Antibody replacements against aconitate hydratase 2

The target was aconitate hydratase 2 from Gammaproteobacteria: MLADYKQHSAERAEKGIPPKPLTAEQVAQLVKLLQSAVPEEGDLLLQLLTHHVPSGVDDAAKIKAEFLDHIAQQKADSPLITREEAVRLLGTMQGDITYSH

The starting antibody Fv, numbered sequentially along each chain, was: VH: EVQLQESGPSLVKPSQTLSLTCSVTGDYLRFNYVSWIRKFPGNKLEYMGYIDFLGDTEYHPSLKSRISITRDTSKNQYYLQLNSVTTEDTATYYCARNAEGYWGQGTSVTVSS VL: DIVLTQSPATLSVTPGDSVSLSCRASQSISYYLHWYQQKSHESPRLLIKYASTLVSGIPSRFSGSGSGTDFTLSINSVETEDFGMYFCQQIYSFPYTFGGGTKLEIK

Here is the predicted structure of the unmutated complex.
């Protein structure tokens, strides 16, 4: 997914437009990569999780929120995301109306 | 809390297939990785392989020709199949979950004629 | 395969002693090392992940240090419940491998 994303991002940048938000399938693959014992390109993976996932009721946002909640509860693990960072990231998602209910 | 329990035969004849089940109870976790590990007589541990939450597998190279790890997510069960066993496959077999480092109690398997 | 060598093979101590267990890797594995405890007739229990991160619920008398090829598990003031086997595991490169273990026993 990373190589395809980089190509997509570069093509959009040539046109002066941002890359498309990640799909639910892409977020599932991102979660798999974040759980790898030695994640390649960890800064990019964190940037994608933090900033490139659709907000709201999108299935992609649900996967992200569930993953972060599982890390916070120690039911999932990532060498890149501490329990404290997962809680912080969830808090930033709660500013989105769909999560504050 | 999460519990893992291995089950299957305790005795298998050489050249047969070893089939084990790992039953997971407690919290159901979408992002679960389940591993199979075995402990030989003499306390040597071998990581056999895993299946991730997308259903993708990775196998120890020495076992790749005869191992299969599968799952049934509706039953929260994970399966190990090891073909063409020999006496060298005699071990205690564990399933384990990656996040909390929880291991099952283990099941002792003897391969003998 | 990456070989992990644990030393000593057996460590005999009195409760209250502080001890250090060694794990040495055959090549650099950065910080991608876990420590497990296994008591008689029990399953392994994860103590330390990623060389130095204490797992929730594990007593603070356990700590881990090191990176690269040399790793140490330290137990400050050993308690009677700490006796048993200790294994290191590398999770740097598949196939993941375990050390041969250190037996911590009462003197």
């Amino acid at each position: 997914m990373l190589a395809d994303y980089k190509q997509h991002s570069a093509e959009r940048a040539e046109k002066g437009i941002p890359p498309k938000p990640l799909t639910a399938e892409q977020v599932a693959q991102l979660v798999k990569l974040l759980q790898s014992a030695v994640p390649e390109e960890g800064d990019l993976l964190l940037q994608l999780l933090t900033h490139h996932v659709p907000s709201g009721v999108d299935d992609a946002a649900k996967i992200k929120a569930e993953f972060l909640d599982h890390i916070a509860q120690q039911k999932a693990d990532s060498p890149l995301i501490t329990r404290e960072e997962a809680v912080r990231l969830l808090g930033t998602m709660q500013g989105d109306i769909t999560y504050s209910h | 809390e999460v519990q893992l329990q291995e089950s299957g035969p305790s005795l298998v004849k050489p050249s047969q297939t070893l089939s084990l089940t790992c039953s997971v109870t407690g919290d159901y976790l979408r992002f679960n990785y389940v591993s199979w590990i075995r402990k030989f007589p003499g306390n040597k541990l071998e990581y056999m392989g895993y299946i991730d939450f997308l259903g993708d597998t990775e196998y120890h190279p020495s076992l790749k020709s005869r191992i299969s790890i599968t799952r049934d997510t509706s039953k929260n069960q994970y399966y190990l199949q090891l073909n063409s066993v020999t006496t060298e496959d005699t071990a205690t077999y564990y399933c384990a979950r990656n996040a909390e480092g929880y291991w099952g109690q283990g099941t002792s398997v003897t391969v003998s004629s | 395969d990456i070989v992990l060598t644990q030393s000593p093979a057996t460590l005999s101590v009195t409760p209250g002693d502080s001890v250090s267990l060694s794990c040495r890797a055959s090549q650099s594995i950065s910080y991608y090392l876990h420590w497990y405890q296994q008591k008689s007739h029990e399953s392994p229990r994860l103590l330390i992940k990623y060389a130095s991160t204490l797992v929730s619920g594990i007593p603070s008398r356990f700590s881990g240090s090191g990176s690269g090829t040399d790793f140490t598990l330290s137990i400050n003031s050993v308690e009677t419940e700490d006796f048993g086997m200790y294994f290191c595991q590398q999770i740097y490169s598949f196939p993941y491998t375990f050390g041969g273990g250190t037996k911590l026993e009462i003197k």

Every gain and loss described here, like every structure, was estimated by computation rather than measured.

The first variant combined heavy L29Q, F53Y and L54Y with light Y32G, and it gave a large predicted loss. Heavy Leu29 had rested against target Lys75, heavy Phe53 and Leu54 against target Lys32, and light Tyr32 against target Ala37, Val38 and Pro79. The variant could not be placed reliably on the target. Glycine has no side chain to stand in for a ring, which made it a plausible culprit, though not a proven one.

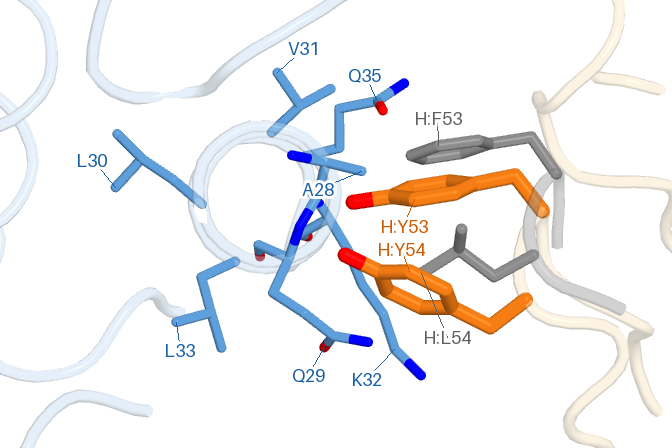
Heavy F53Y and L54Y are laid onto the earlier pose near target Val31 and Lys32, with old side chains gray, new ones orange and target residues blue. Only one of the repeated predictions is pictured each time, with dashes for its possible hydrogen bonds; the text goes by what most predictions agree on, which may be fewer bonds.

Heavy L29V, F31L and F53L came next, with light K49P, and the predicted loss was again large. Heavy Phe31 had sat among target Val31, Ile63, Glu66, Phe67 and His70, while light Lys49 had formed a salt bridge with target Asp77. No dependable structure emerged, but leucine probably filled that largely hydrophobic site less well, and proline could not supply the charge.

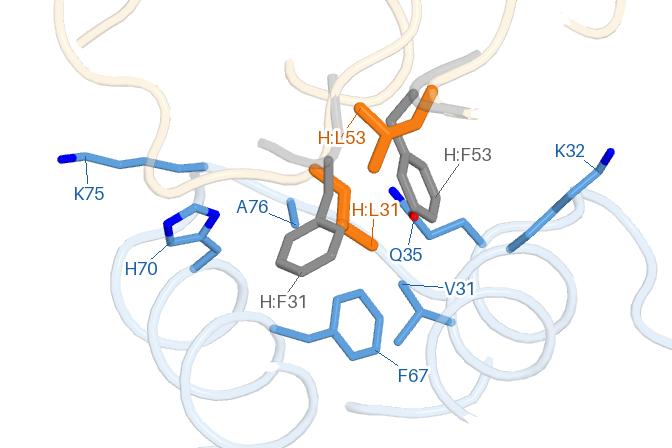
Heavy F31L and F53L are overlaid on the earlier pose beside target Val31, Lys32, Phe67 and His70.

Pairing heavy F31Q with heavy L54D also produced a large predicted loss. Both replacements put polar groups where hydrophobic side chains had met the target, and the binding arrangement became uncertain. An aspartate might have paired with target Lys32, but any such benefit apparently fell short of the packing given up.

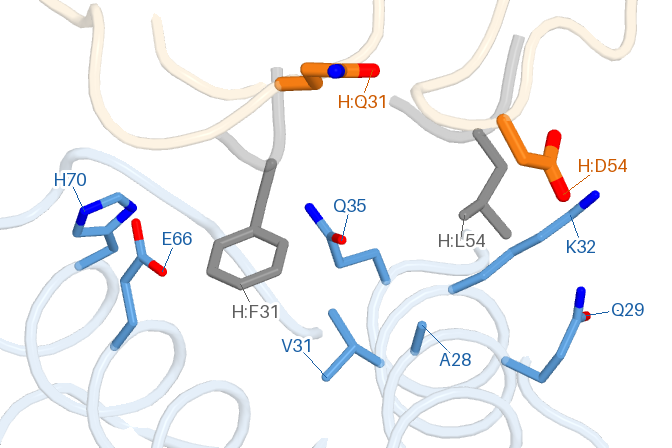
Heavy F31Q and L54D appear on the earlier pose with target Val31, Lys32, Glu66 and His70.

Heavy Y33W with light Y32P, Y50P and Y92D brought another large predicted loss. Heavy Tyr33 had touched target Gln35. The light tyrosines had covered the target loops at Ala37, Val38 and Pro79, with light Tyr50 also hydrogen bonding to target Asp77. Removing those rings together probably cost the light chain much of its hold, although there was no trustworthy pose to confirm it.

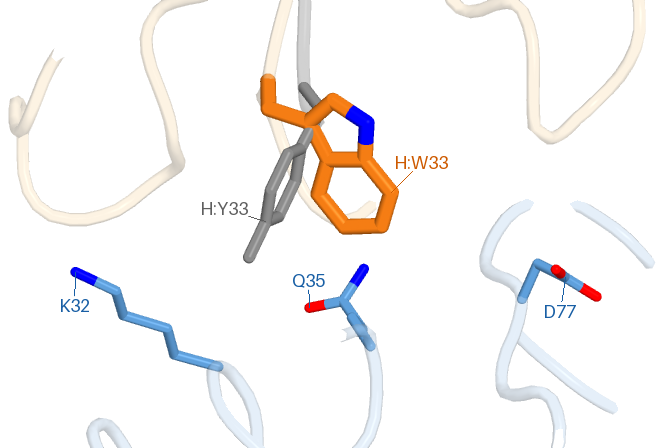
Heavy Y33W is set onto the earlier pose near target Lys32, Gln35 and Asp77.

A variant with just heavy L29Q and light Y50V showed a large predicted loss as well. Its position on the target was unresolved. Valine could not reproduce the hydrogen bond from light Tyr50 to target Asp77, and it offered less surface to target Pro79. Disturbing the contact between heavy Leu29 and target Lys75 may also have mattered.

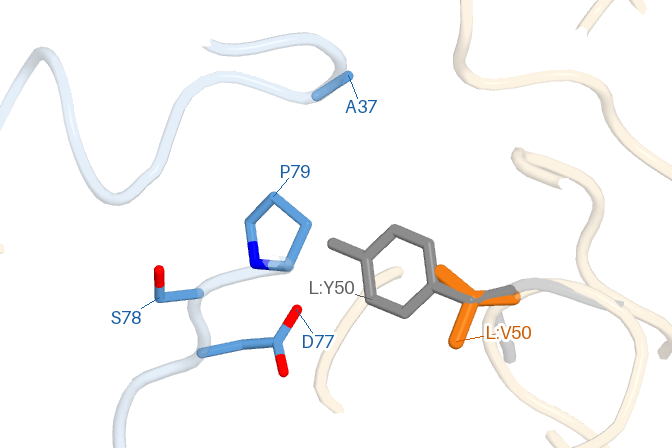
Light Y50V is superimposed on the earlier pose beside target Asp77, Ser78 and Pro79.

With heavy D56L and light Y32V, the result was a predicted loss. Heavy Asp56 had made a salt bridge to target Lys32, which the uncharged leucine only grazed. Light Val32 hardly reached target Ala37 and Val38, where the tyrosine had lain snugly. Elsewhere, heavy Glu100 settled against target Lys75 and heavy Tyr33 left target Gln35. The missing charge and shorter reach were both likely costs.

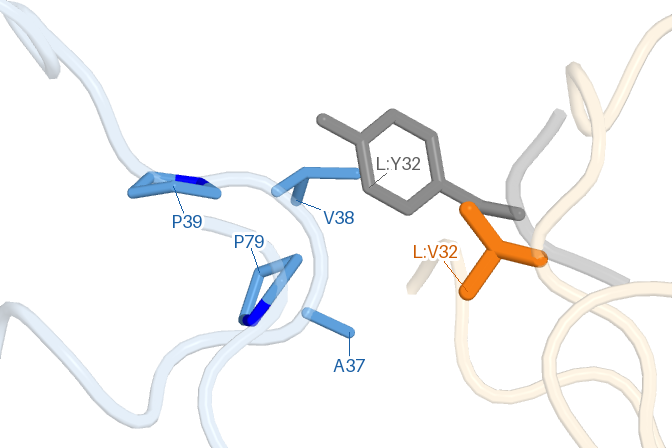
Light Y32V is shown with target Ala37, Val38, Pro39 and Pro79.

Heavy F53Y and E100L together gave a predicted gain. Heavy Tyr53 kept the ring against target Val31 and Lys32, and it added packing on target Ala28 and a hydrogen bond to that residue's backbone. Heavy Glu100 had only brushed target Gln74 and Lys75, whereas leucine lay against both and against target Ala76. Heavy Arg97 also bonded to the backbone of target Lys75, although some contacts disappeared, including the backbone bond from heavy Phe31 to target Gln35. Either replacement could have helped through a closer fit, and both were carried forward in the best design so far.

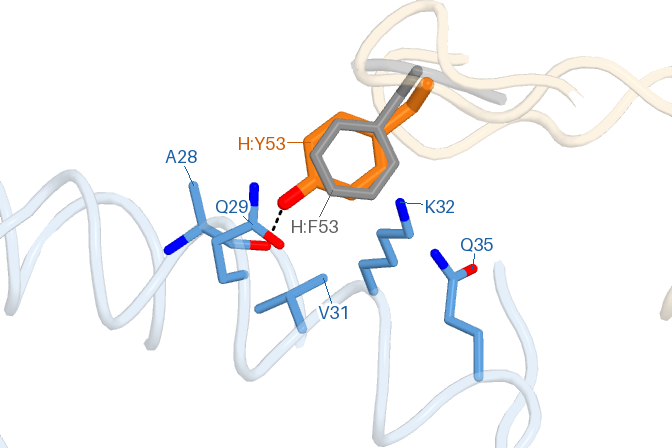
Heavy F53Y is shown beside target Ala28, Val31 and Lys32.

On that new background, heavy Y53H and light Y31R led to a large predicted loss. Both new residues kept their hydrogen bonds to the target backbone, at Ala28 and Pro79 respectively. However, the smaller histidine no longer packed against target Ala28, light Tyr32 came away from target Pro39 and Pro79, and light Tyr50 left target Ser78. This suggested that preserving hydrogen bonds was not enough when the packing around them loosened.

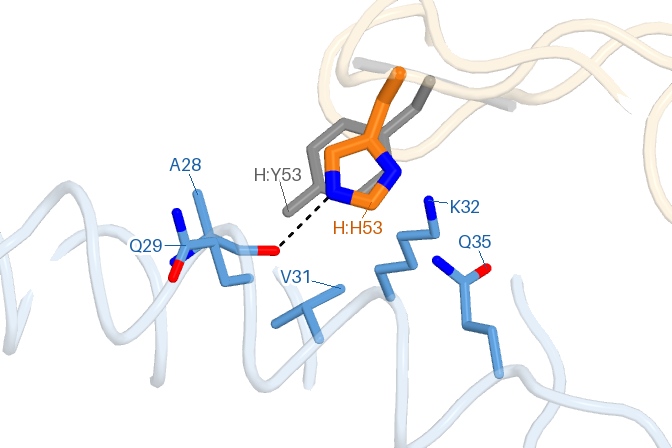
Heavy Y53H appears with target Ala28, Val31 and Lys32.

The next variant carried heavy R30S and F31D, and it suffered a large predicted loss. Serine could not maintain the salt bridge from heavy Arg30 to target Glu66, and aspartate would have put a negative charge beside that same glutamate, in the site the phenylalanine had filled. Repulsion and lost hydrophobic contact were reasonable explanations, though the complex could not be modelled with confidence.

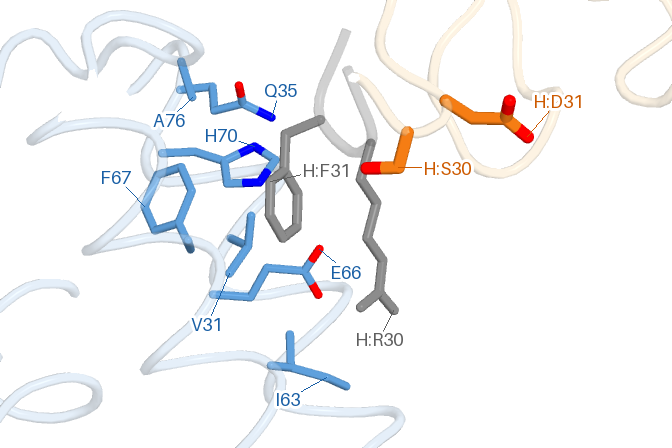
Heavy R30S and F31D are laid onto the earlier pose near target Val31, Glu66, Phe67 and His70.

Heavy Y28S, L29S and A99G, together with light Y31F, yielded a predicted gain. Heavy position 28 traded packing on target His70 for a hydrogen bond to target Lys75. Heavy Leu29 had by then only skimmed that lysine, but serine nestled against it and the histidine, bonding to the histidine and to the lysine's backbone. Small polar side chains seemed to suit this polar patch. Meanwhile, heavy Gly99 kept little contact with target Asp77, and light Phe31 gave up the bond to the backbone of target Pro79. All four replacements were kept, with their separate effects unknown.

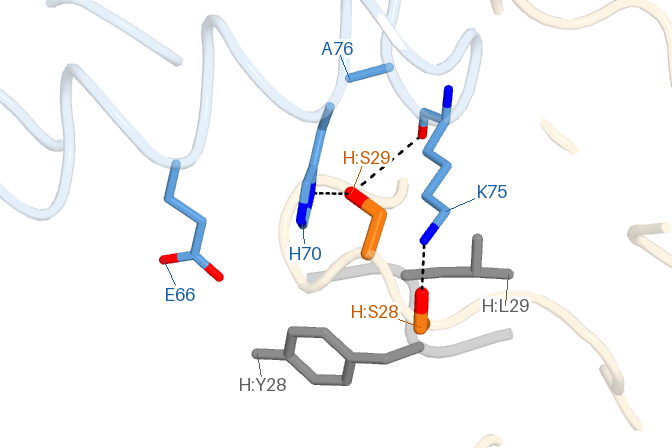
Heavy Y28S and L29S are shown near target His70 and Lys75.

Heavy D52N, R97E and G99V with light S30G caused a large predicted loss against the best design so far. The salt bridge from heavy Asp52 to target Lys32 vanished, as did the bond from heavy Arg97 to the backbone of target Lys75. The antibody adopted a different pose, with heavy Val99 against target Asp43 and light Gly30 just reaching target Ser9, Ala10 and Ala13. Neutralizing one charge and reversing another may have undermined the original arrangement.

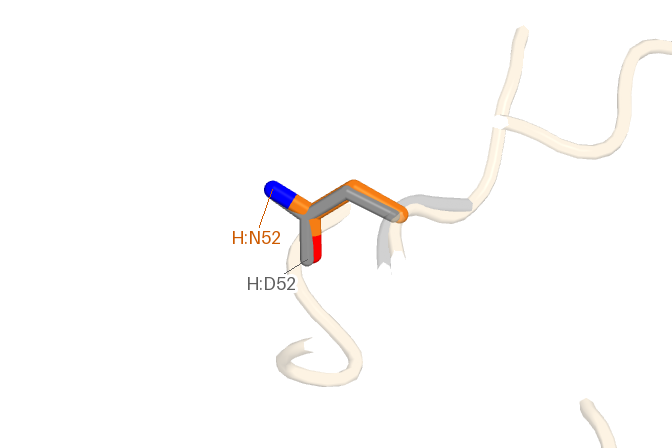
Heavy D52N is shown with the old binder laid onto the new pose and no target residue close enough to draw.

For heavy S28D and light Y32P, the outcome was a predicted loss. Heavy Asp28 bonded to target His70 instead of Lys75, and heavy Ser29 lost its packing on both, although other heavy residues picked up the lysine. Light Tyr32 had spanned target Ala37, Val38, Pro39 and Pro79, of which proline retained only Val38. Either disruption could have been responsible.

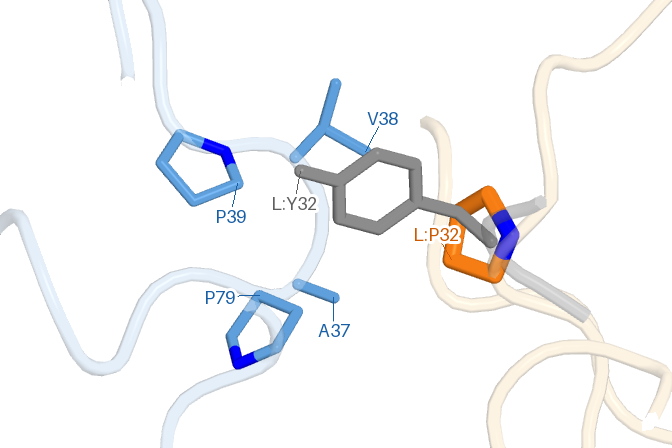
Light Y32P appears beside target Ala37, Val38, Pro39 and Pro79.

Heavy Y33P and light I91L produced a predicted gain. Neither position had a stable target contact in the best design so far, and the new residues only grazed target Gln35 and Ala37 respectively, so their own contacts did not explain the result. Elsewhere, heavy Asp27 regained a salt bridge to target Lys75, and heavy Asn32 took over from heavy Arg97 in bonding to that lysine's backbone. Proline restricts the backbone and may have favored a helpful shape of the first heavy-chain loop. Both replacements were carried forward.

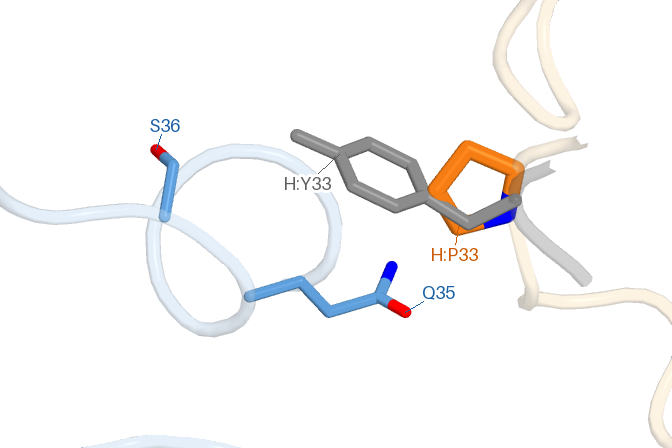
Heavy Y33P is shown near target Gln35 and Ser36.

Heavy S29T and F31W then gave a large predicted loss. Tryptophan kept the phenylalanine's contacts, reached target Ala76 and bonded to target His70. But threonine lost the serine's hydrogen bond and packing with that histidine, and heavy Arg30 no longer lay against target Glu66. The bulkier pair may have crowded the loop, so that extra contact at one position came at its neighbors' expense.

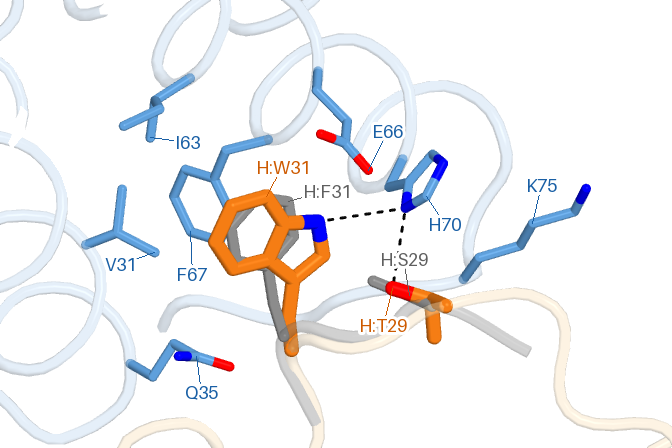
Heavy S29T and F31W appear among target Val31, Glu66, Phe67, His70 and Lys75.

Combining heavy S29L, F31L and L54S with light L91I resulted in a large predicted loss. No convincing pose was found. The replacements removed the serine that bonded to target His70, the ring beside target Phe67, and the leucine covering target Ala28 and Lys32. Those probably mattered more than the faint contact between light Leu91 and target Ala37.

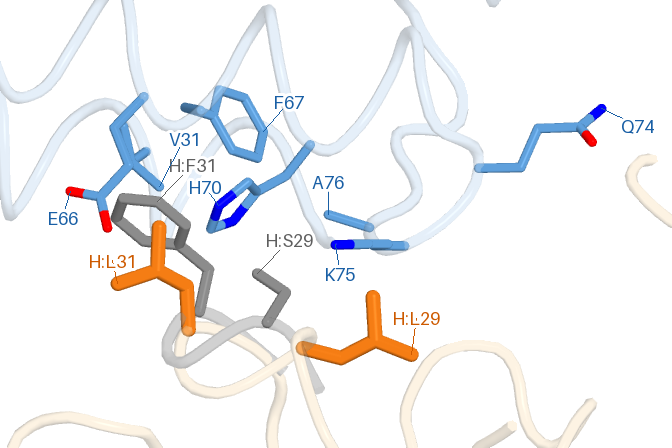
Heavy S29L and F31L are overlaid on the earlier pose near target Phe67, His70 and Lys75.

The best design overall therefore carried heavy Y28S, L29S, Y33P, F53Y, A99G and E100L, with light Y31F and I91L. It showed a large predicted gain over the start and a confidently modelled interface. Its sequence was: VH: EVQLQESGPSLVKPSQTLSLTCSVTGDSSRFNPVSWIRKFPGNKLEYMGYIDYLGDTEYHPSLKSRISITRDTSKNQYYLQLNSVTTEDTATYYCARNGLGYWGQGTSVTVSS VL: DIVLTQSPATLSVTPGDSVSLSCRASQSISFYLHWYQQKSHESPRLLIKYASTLVSGIPSRFSGSGSGTDFTLSINSVETEDFGMYFCQQLYSFPYTFGGGTKLEIK

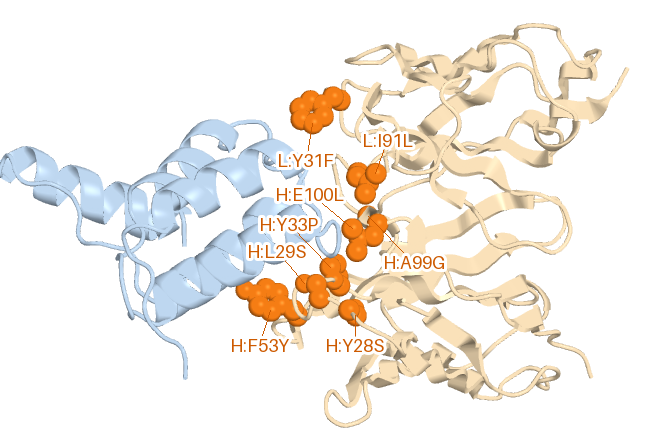
The whole final complex is shown with the target pale blue, the binder pale orange and the side chains that differ from the start as orange spheres.

So what did this target want from a binder? On the target's helices, the predictions favored phenylalanine at heavy 31, seated among target Val31, Ile63, Phe67 and His70, and tyrosine at heavy 53 with leucine at heavy 54, covering target Ala28 and Lys32. Around target Lys75, they favored a small hydrogen-bonding serine at heavy 29 and a leucine at heavy 100. Against the target's loops, they favored tyrosines at light 32, 50 and 92. Complementary charges completed the interface: heavy Asp27 with target Lys75, heavy Arg30 with target Glu66, heavy Asp52 and Asp56 with target Lys32, and light Lys49 with target Asp77.

The predictions disfavored smaller, polar or bulkier residues at heavy 31, removal of the rings at light 32 and 50, and broken charge pairs. Because replacements always came in groups, these were patterns rather than isolated effects. Taken together, they favored keeping the aromatic contacts and salt bridges while refining the packing and hydrogen bonds around them.